# Side-chain requirements of a minibinder for a MarR family regulator

A binder at this site had to cover small nonpolar side chains and an exposed aromatic ring while accommodating both acidic and basic neighbors. The target was a DNA-binding MarR family transcriptional regulator from Actinomycetes, and the binder was an 87-residue helical protein. All structures and binding outcomes described here were computed, and none was measured experimentally.

Target sequence: MTTRAKAEERSVTGLDDRGGSPLRARTAYRLIKVGELMMRIAETALAPLGIRPRHFNVLATLAADATLSQQEVSRTLGIDPNVMVGLIDDLEKLGLARRERNPEDRRRHVIVLTDAGQDLLREGYRRVAKAEAQIFAPLSEAERATLDSATETLLGGYEGQPLC

Starting binder sequence: ESILEEFFEKLKNAEDADSLFDMFFDVLREARKRGIPSSEAIKYYRKFFSLWDRYDEAEDRGDEEEMKKIIEEMKKLIEELIKELLQ

Co-folded model of the target and the binder:
């Protein structure tokens, strides 16, 4: 084995080392891990309200637009239509949303937020904001500004996700 | 327009972040109903939640001066959105 073969062996070992994986040096990998952390934090913050992050995202979508059918909410959130049926059913059972007939097409329904849904959305945003602030606390003001700008730029290039 | 007059009157009387949160979404829903594109509406959404997060942080540290300042910024943003409905 030549010196070149030893260098290649060390490189592979460093890439595959679970304790020191070179994947952790990649920005994309770290973004995935932060996203997983944010999802876990959101689950914890919303659990006392009796909903999960997908329910919360549906409520936020409905709060922003009262003209959406179930199919349009599904497209907006990128959620399988069959899964969306269940999410809307859950929200109706909780009294947070309801289906109303579309006055222009009585065979279609729009999904509207109830007053209770608005109250829960407000408390949910408050809880999520507090949890997020704890995660962001290690960042300087400049780092927060850069993160905000960079993520907005990245999402703008990935059209189809209009909500935070 | 009686809806827009109601919005302006409610906005004039709003004194806390919870009321402004509810008002923001009431106005946002009306804007979408009137056909304002989602790409335009999201700009207001982002600005509002930047203010909402700043308010929550100010409230946690008891900074009442900053809280009052942010309330006025929220009212200004909501007023801008209501005025866009007049177009």
């Amino acid at each position: 084995m030549t010196t070149r073969a030893k260098a290649e062996e060390r490189s592979v070992t460093g890439l595959d080392d679970r304790g020191g994986s070179p994947l952790r040096a990649r920005t994309a990998y770290r973004l995935i891990k932060v996203g997983e952390l944010m999802m876990r934090i959101a689950e914890t913050a919303l659990a006392p309200l009796g909903i999960r992050p997908r329910h919360f995202n549906v409520l936020a979508t409905l709060a922003a637009d009262a003209t959406l059918s179930q199919q349009e909410v599904s497209r907006t959130l990128g959620i399988d239509p069959n899964v969306m049926v269940g999410l809307i059913d859950d929200l109706e059972k909780l009294g947070l949303a309801r289906r109303e007939r579309n006055p222009e097409d009585r065979r279609r329904h729009v999904i509207v937020l109830t007053d209770a849904g608005q109250d829960l959305l407000r408390e949910g945003y408050r809880r999520v904001a507090k949890a997020e602030a704890q995660i962001f606390a290690p960042l300087s003001e400049a780092e927060r500004a850069t993160l905000d700008s960079a993520t907005e730029t990245l999402l703008g290039g990935y059209e189809g996700q209009p909500l935070c | 327009e009686s809806i827009l007059e109601e919005f302006f009157e409610k906005l004039k009387n709003a004194e806390d972040a919870d009321s402004l949160f509810d008002m923001f979404f009431d106005v946002l829903r009306e804007a979408r109903k009137r056909g304002i594109p989602s790409s335009e509406a999201i700009k207001y959404y982002r600005k509002f939640f930047s203010l909402w997060d700043r308010y929550d942080e100010a409230e946690d540290r008891g900074d009442e001066e900053e809280m009052k300042k942010i309330i006025e910024e929220m009212k200004k943003l909501i007023e801008e959105l209501i005025k866009e409905l007049l177009q």

The binder's second helix lay against target residues A63 to A66 and Q118 to R126. Its third helix faced target Y125 and the charged residues R122, R126, K130, E132 and E152. Each variant was made from, and compared with, the best design up to that point, called the parent sequence. All substitutions were in the binder.

## The second helix and its neighbors

The first variant combined R29→M with I42→F. Binder R29 had packed against target A63 and A66 and formed hydrogen bonds to Q118 and the A63 backbone, whereas I42 had no consistent contact. Judged against the parent sequence, the pair greatly diminished predicted binding. No reliable complex was obtained. Methionine cannot donate arginine's hydrogen bonds, a plausible cause, although the phenylalanine may also have contributed.

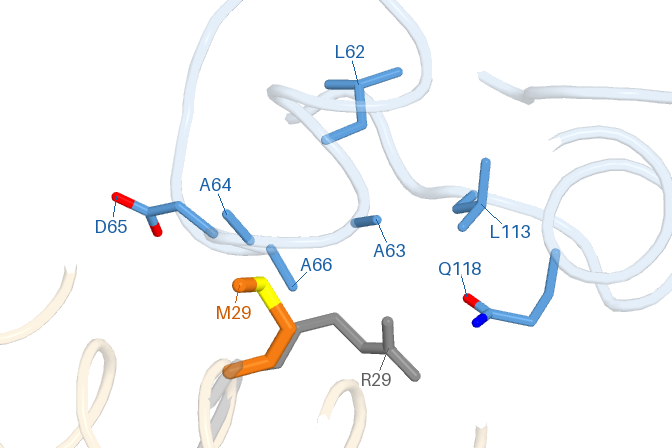
R29→M overlaid on the parent's pose near target A63, A66 and Q118, with the old side chain gray, the new one orange and target residues blue. Dashes in these pictures mark polar contacts in a single prediction; only those that persist from model to model count as bonds in the text.

F21→I replaced a ring that had rested on target L121, R122 and Y125. With this substitution in place, predicted binding fell sharply, and the binder could not be placed with confidence. Isoleucine is also hydrophobic, but its short, branched side chain probably could not cover the same surface.

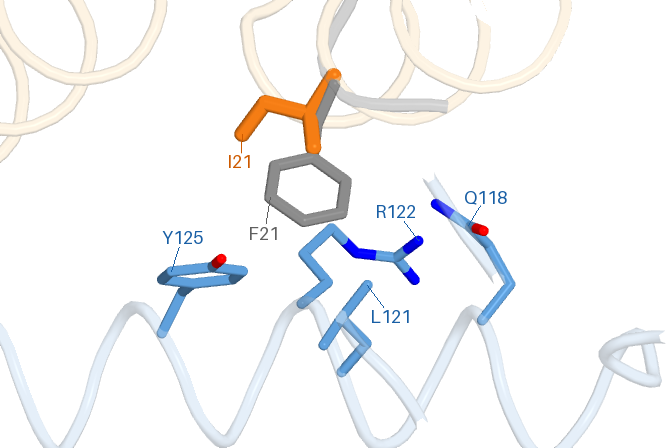
F21→I overlaid on the parent's pose, with target L121, R122 and Y125.

Another variant paired F21→Y, at the same contact, with D56→E, where aspartate had formed a salt bridge to target K130. It was predicted to be much the weaker binder and gave no dependable pose. The added hydroxyl may have been poorly accommodated, or the longer acid may have been misaligned; the two effects were not separated.

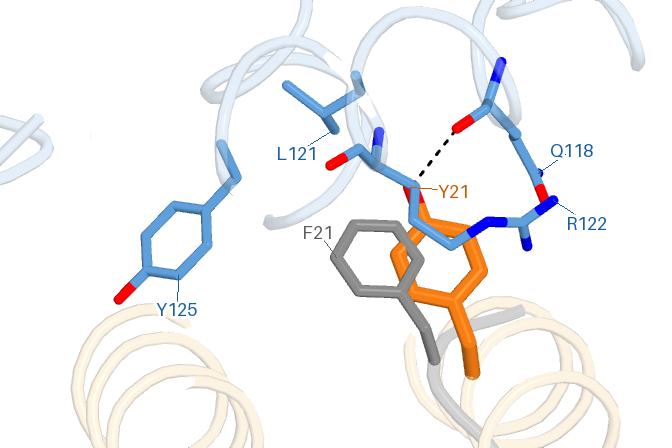
F21→Y beside target Q118, L121, R122 and Y125.

## The aromatic contact and the edge of the interface

Binder W52, in the third helix, had packed against target R122 and R126. Following W52→F, the binder was predicted to bind about as strongly as before, and the parent sequence was retained. F52 lay on target Y125 and R126, and binder D53 gained packing and a hydrogen bond with Y125. Binder R29 lost its bond to target Q118, and R32 its packing on target D65. A smaller flat ring apparently sufficed here.

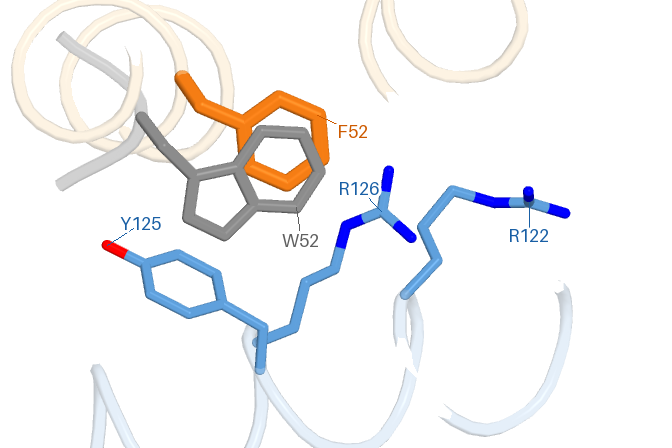
W52→F with target R122, Y125 and R126.

K33→R altered a lysine that had only grazed target T67. Relative to the parent sequence, it conferred essentially no change in computed binding and was not kept. The arginine found no lasting partner, while binder D22 gained packing on target R122 and R32 again lost packing on target D65. Position 33 seemed too peripheral for this exchange to matter.

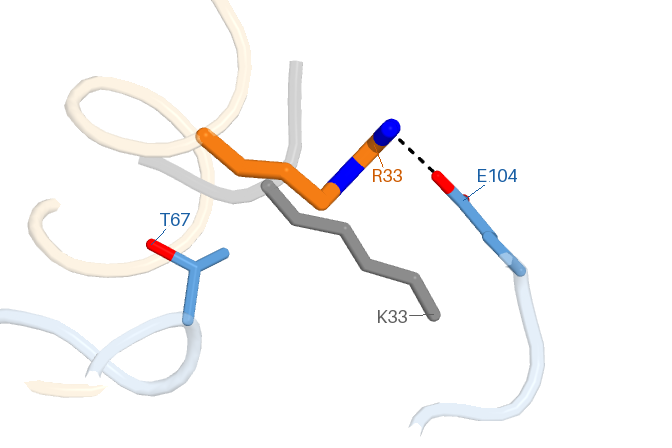
K33→R near target T67 and E104.

W52→L placed an aliphatic side chain where tryptophan had met target R122 and R126. Predicted binding fell steeply, leaving no well-defined complex. Since phenylalanine had been tolerated, hydrophobicity alone appeared insufficient. An aromatic face offers arginine broad packing and cation–π attraction, which leucine cannot match.

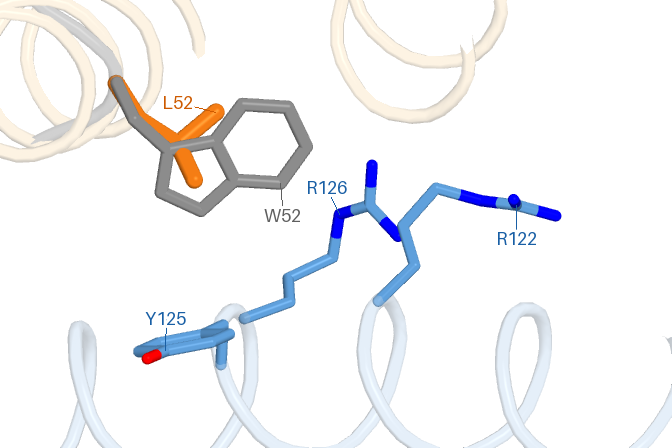
W52→L overlaid on the parent's pose, with target R122, Y125 and R126.

The R32→Q variant changed an arginine that had packed against target D65 and formed a salt bridge with it. It was by far the weaker binder in the prediction, and its position on the target was uncertain. Glutamine is shorter and neutral, suggesting that this acidic loop residue needed a positive partner with enough reach.

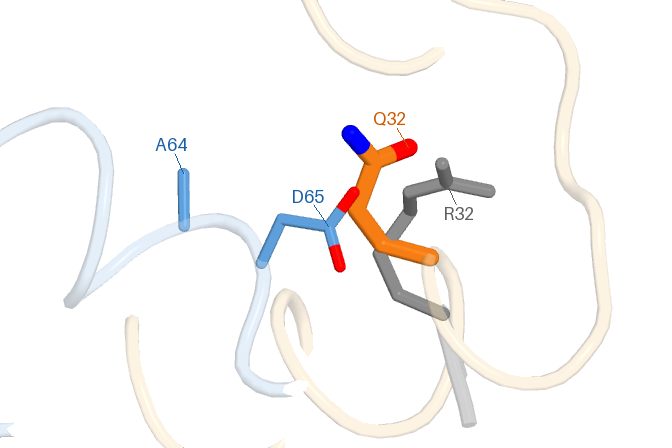
R32→Q beside target A64 and D65.

## Contacts around target A64 and Y125

Binder D53 had sat close to the like charge of target E132. Following D53→H, the binder was predicted to bind more strongly, and this variant became the parent sequence. Histidine only brushed target A129 and A133, so relief of charge repulsion was a likelier explanation than new packing. Elsewhere, binder D22 was no longer close to target D119, and R29 lost its hydrogen bond to target Q118.

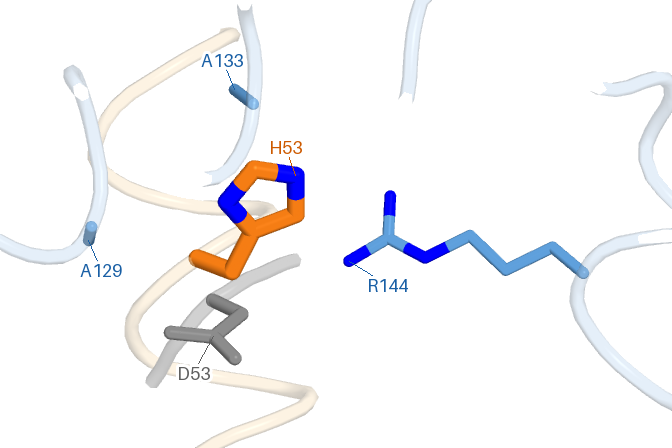
D53→H with target A129, A133 and R144.

F25→Y and R29→K were introduced together. In the parent sequence, F25 packed on target A63, A64 and Y125, while R29 packed on A63 and bonded to its backbone. The combination greatly diminished computed binding, and no credible pose emerged. A hydroxyl may have suited the alanine surface poorly, and lysine preserves arginine's charge without its reach or hydrogen-bond geometry. Either could have been responsible.

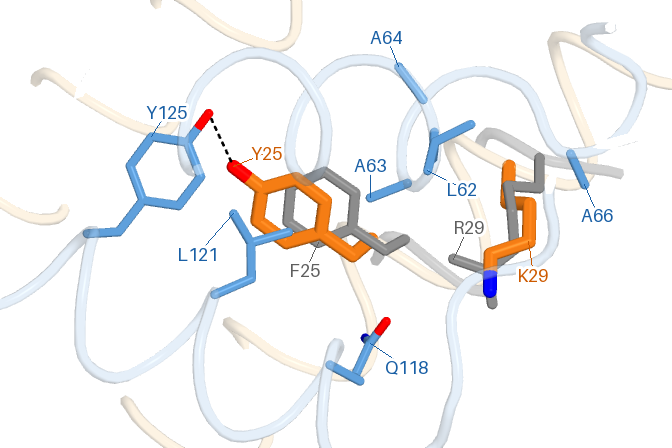
F25→Y and R29→K among target A63, A64, Q118, L121 and Y125.

Y45→R was combined with W52→F. Binder Y45 had formed a hydrogen bond to target Y125, and W52 still lay on target R122 and R126. With both in place, predicted binding rose, and both were carried forward. R45 packed on target A64, F52 kept the arginine contacts, and binder D56 gained a salt bridge to target R126. The earlier neutral result for W52→F pointed toward R45, but it came from a different parent, so the gain could not be assigned to either substitution alone.

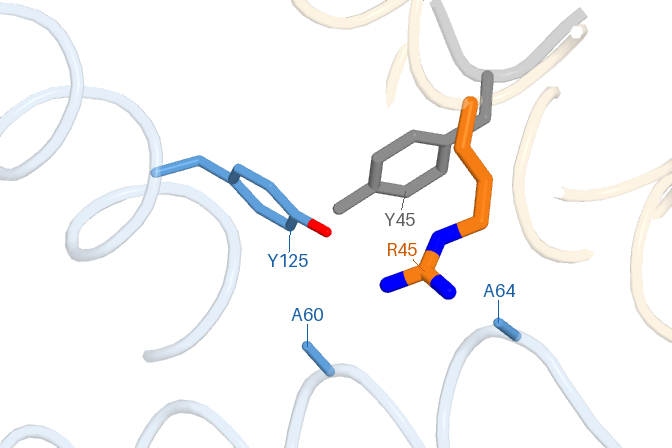
Y45→R with target A60, A64 and Y125.

The F49→L variant replaced a ring that had packed on target Y125 and A129. It was predicted to be the stronger binder and became the parent sequence. L49 retained only the Y125 contact, and binder F25 also ceased to pack on that tyrosine. The contacts did not explain the gain, although a smaller side chain might have eased crowding.

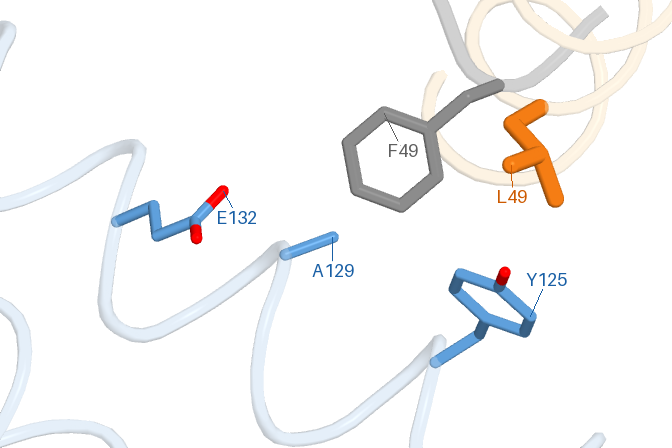
F49→L with target Y125, A129 and E132.

## Polar contacts and packing along both helices

D22→N was paired with S38→M. Binder D22 had a hydrogen bond to target Q118 and a salt bridge to R122, but again lay near the negative D119; S38 had no regular partner. Following these substitutions, predicted binding was about as strong as before, and neither was kept. N22 bonded to target R122 and made a backbone hydrogen bond with Q118, while M38 just reached target D65. Binder R29 regained its bond to Q118, and H53 packed on target Y125. Removing the charge may have traded an attraction against a repulsion.

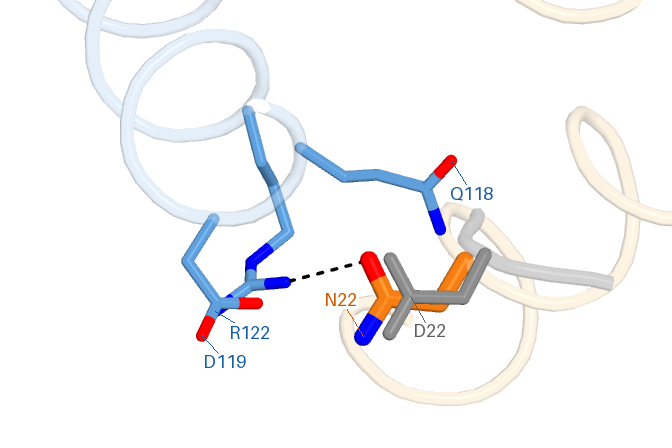
D22→N with target Q118, D119 and R122.

R29→I removed an arginine that now packed on target A63 and D65 and still bonded to the A63 backbone. Judged against the parent sequence, it severely diminished predicted binding, with no trustworthy placement of the binder. This single substitution showed that position 29 mattered in its own right, probably because arginine supplied both length and a hydrogen-bond donor.

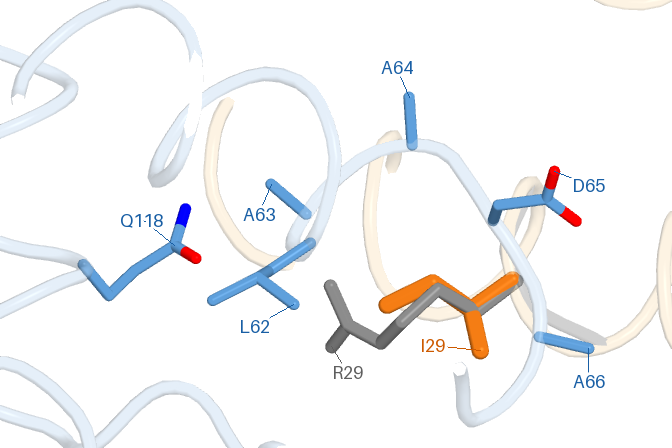
R29→I overlaid on the parent's pose, with target A63, D65 and Q118.

F52→Q put a polar amide in place of the ring lying on target R122 and R126. With it, computed binding dropped markedly. The binder shifted on the target, and Q52 held no persistent contact. The hydrogen bond from binder D22 to target Q118 and the salt bridge from binder D60 to target K130 were both lost. Together with the leucine result, this suggested that a ring at position 52 helped hold the binder in register.

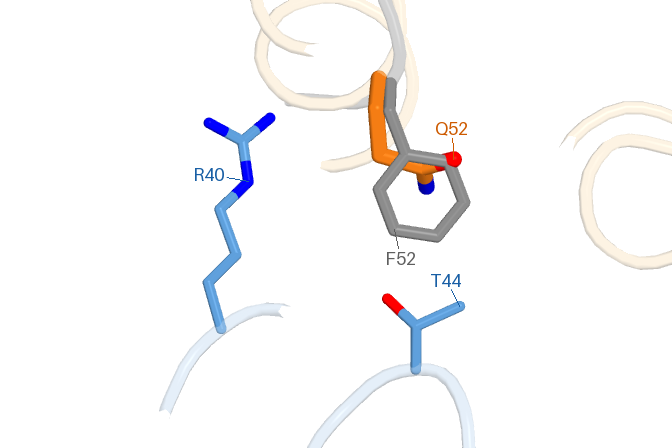
F52→Q near target R40 and T44, with the parent superimposed on the variant's pose.

A further variant carried P37→S and R45→I. Binder P37 lay in a loop without stable target contact, and R45 packed on target A64. The variant was predicted to be the weaker binder, though by less than the other losses. S37 likewise made no steady contact, and I45 scarcely reached A64. The shorter side chain may have cost packing, but loss of proline could also have loosened the loop.

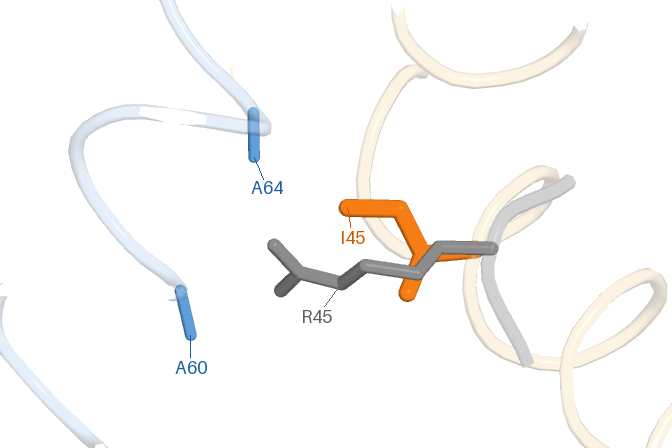
R45→I beside target A60 and A64.

R29→V again replaced the arginine that contacted target A63 and D65. Following this substitution, the binder was predicted to bind far more weakly, and its pose was unresolved. Like isoleucine, valine is short, lacks a side-chain donor and is less favorable in a helix, any of which could have contributed.

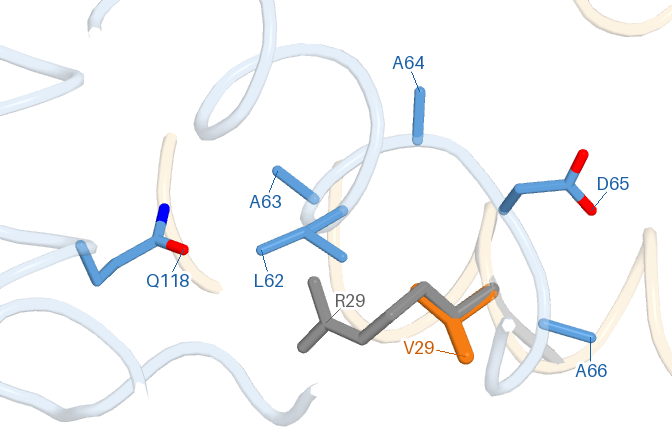
R29→V overlaid on the parent's pose, with target A63, D65 and Q118.

D22→N was also made alone, at the aspartate lying among target Q118, D119 and R122. It conferred no appreciable change in predicted binding, and the parent sequence stood. N22 packed on Q118 and formed a hydrogen bond to R122. Binder R29 bonded to Q118 but lost packing on target D65, and H53 packed on target Y125. A neutral hydrogen-bonding group thus appeared to serve as well as the acid.

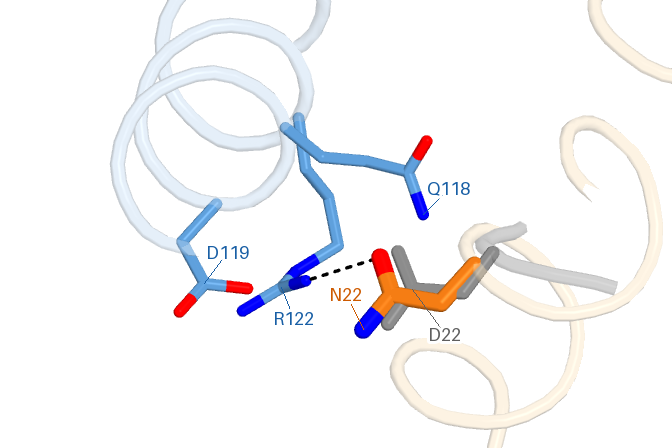
D22→N as a single substitution, with target Q118, D119 and R122.

## What the target favors

The best design carried Y45→R, F49→L, W52→F and D53→H. It was predicted to bind far better than the starting sequence, with a confidently modelled interface.

Final binder sequence: ESILEEFFEKLKNAEDADSLFDMFFDVLREARKRGIPSSEAIKYRRKFLSLFHRYDEAEDRGDEEEMKKIIEEMKKLIEELIKELLQ

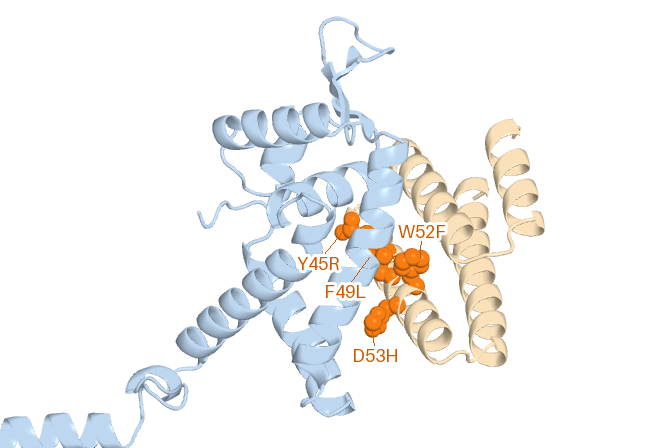
The final complex, with the target pale blue, the binder pale orange and the side chains that differ from the start as orange spheres.

On the binder's second helix, the predictions favored phenylalanine at position 21 against target L121, R122 and Y125, arginine at 29 against the A63 backbone, and arginine at 32 opposite D65. Binder F25 and L28 covered the target's alanine patch, although neither was varied alone. Position 22 accepted aspartate or asparagine, and position 33 lysine or arginine.

On the third helix, the predictions favored an aromatic ring at 52 against target R122 and R126, leucine over phenylalanine at 49 beside Y125, and histidine over aspartate at 53. Arginine at 45 was supported only by paired substitutions. Salt bridges completed the final model, linking binder D18, D56 and D60 to the target's R122, R126 and K130 patch, and binder R46 to target E152; their individual contributions were not established.

The predictions argued against isoleucine at 21, leucine or glutamine at 52, short branched residues at 29, loss of the positive charge at 32, and an acid at 53 near target E132. Tyrosine at 21 or 25, methionine or lysine at 29, and isoleucine at 45 also warranted caution, though each was seen only alongside a second substitution.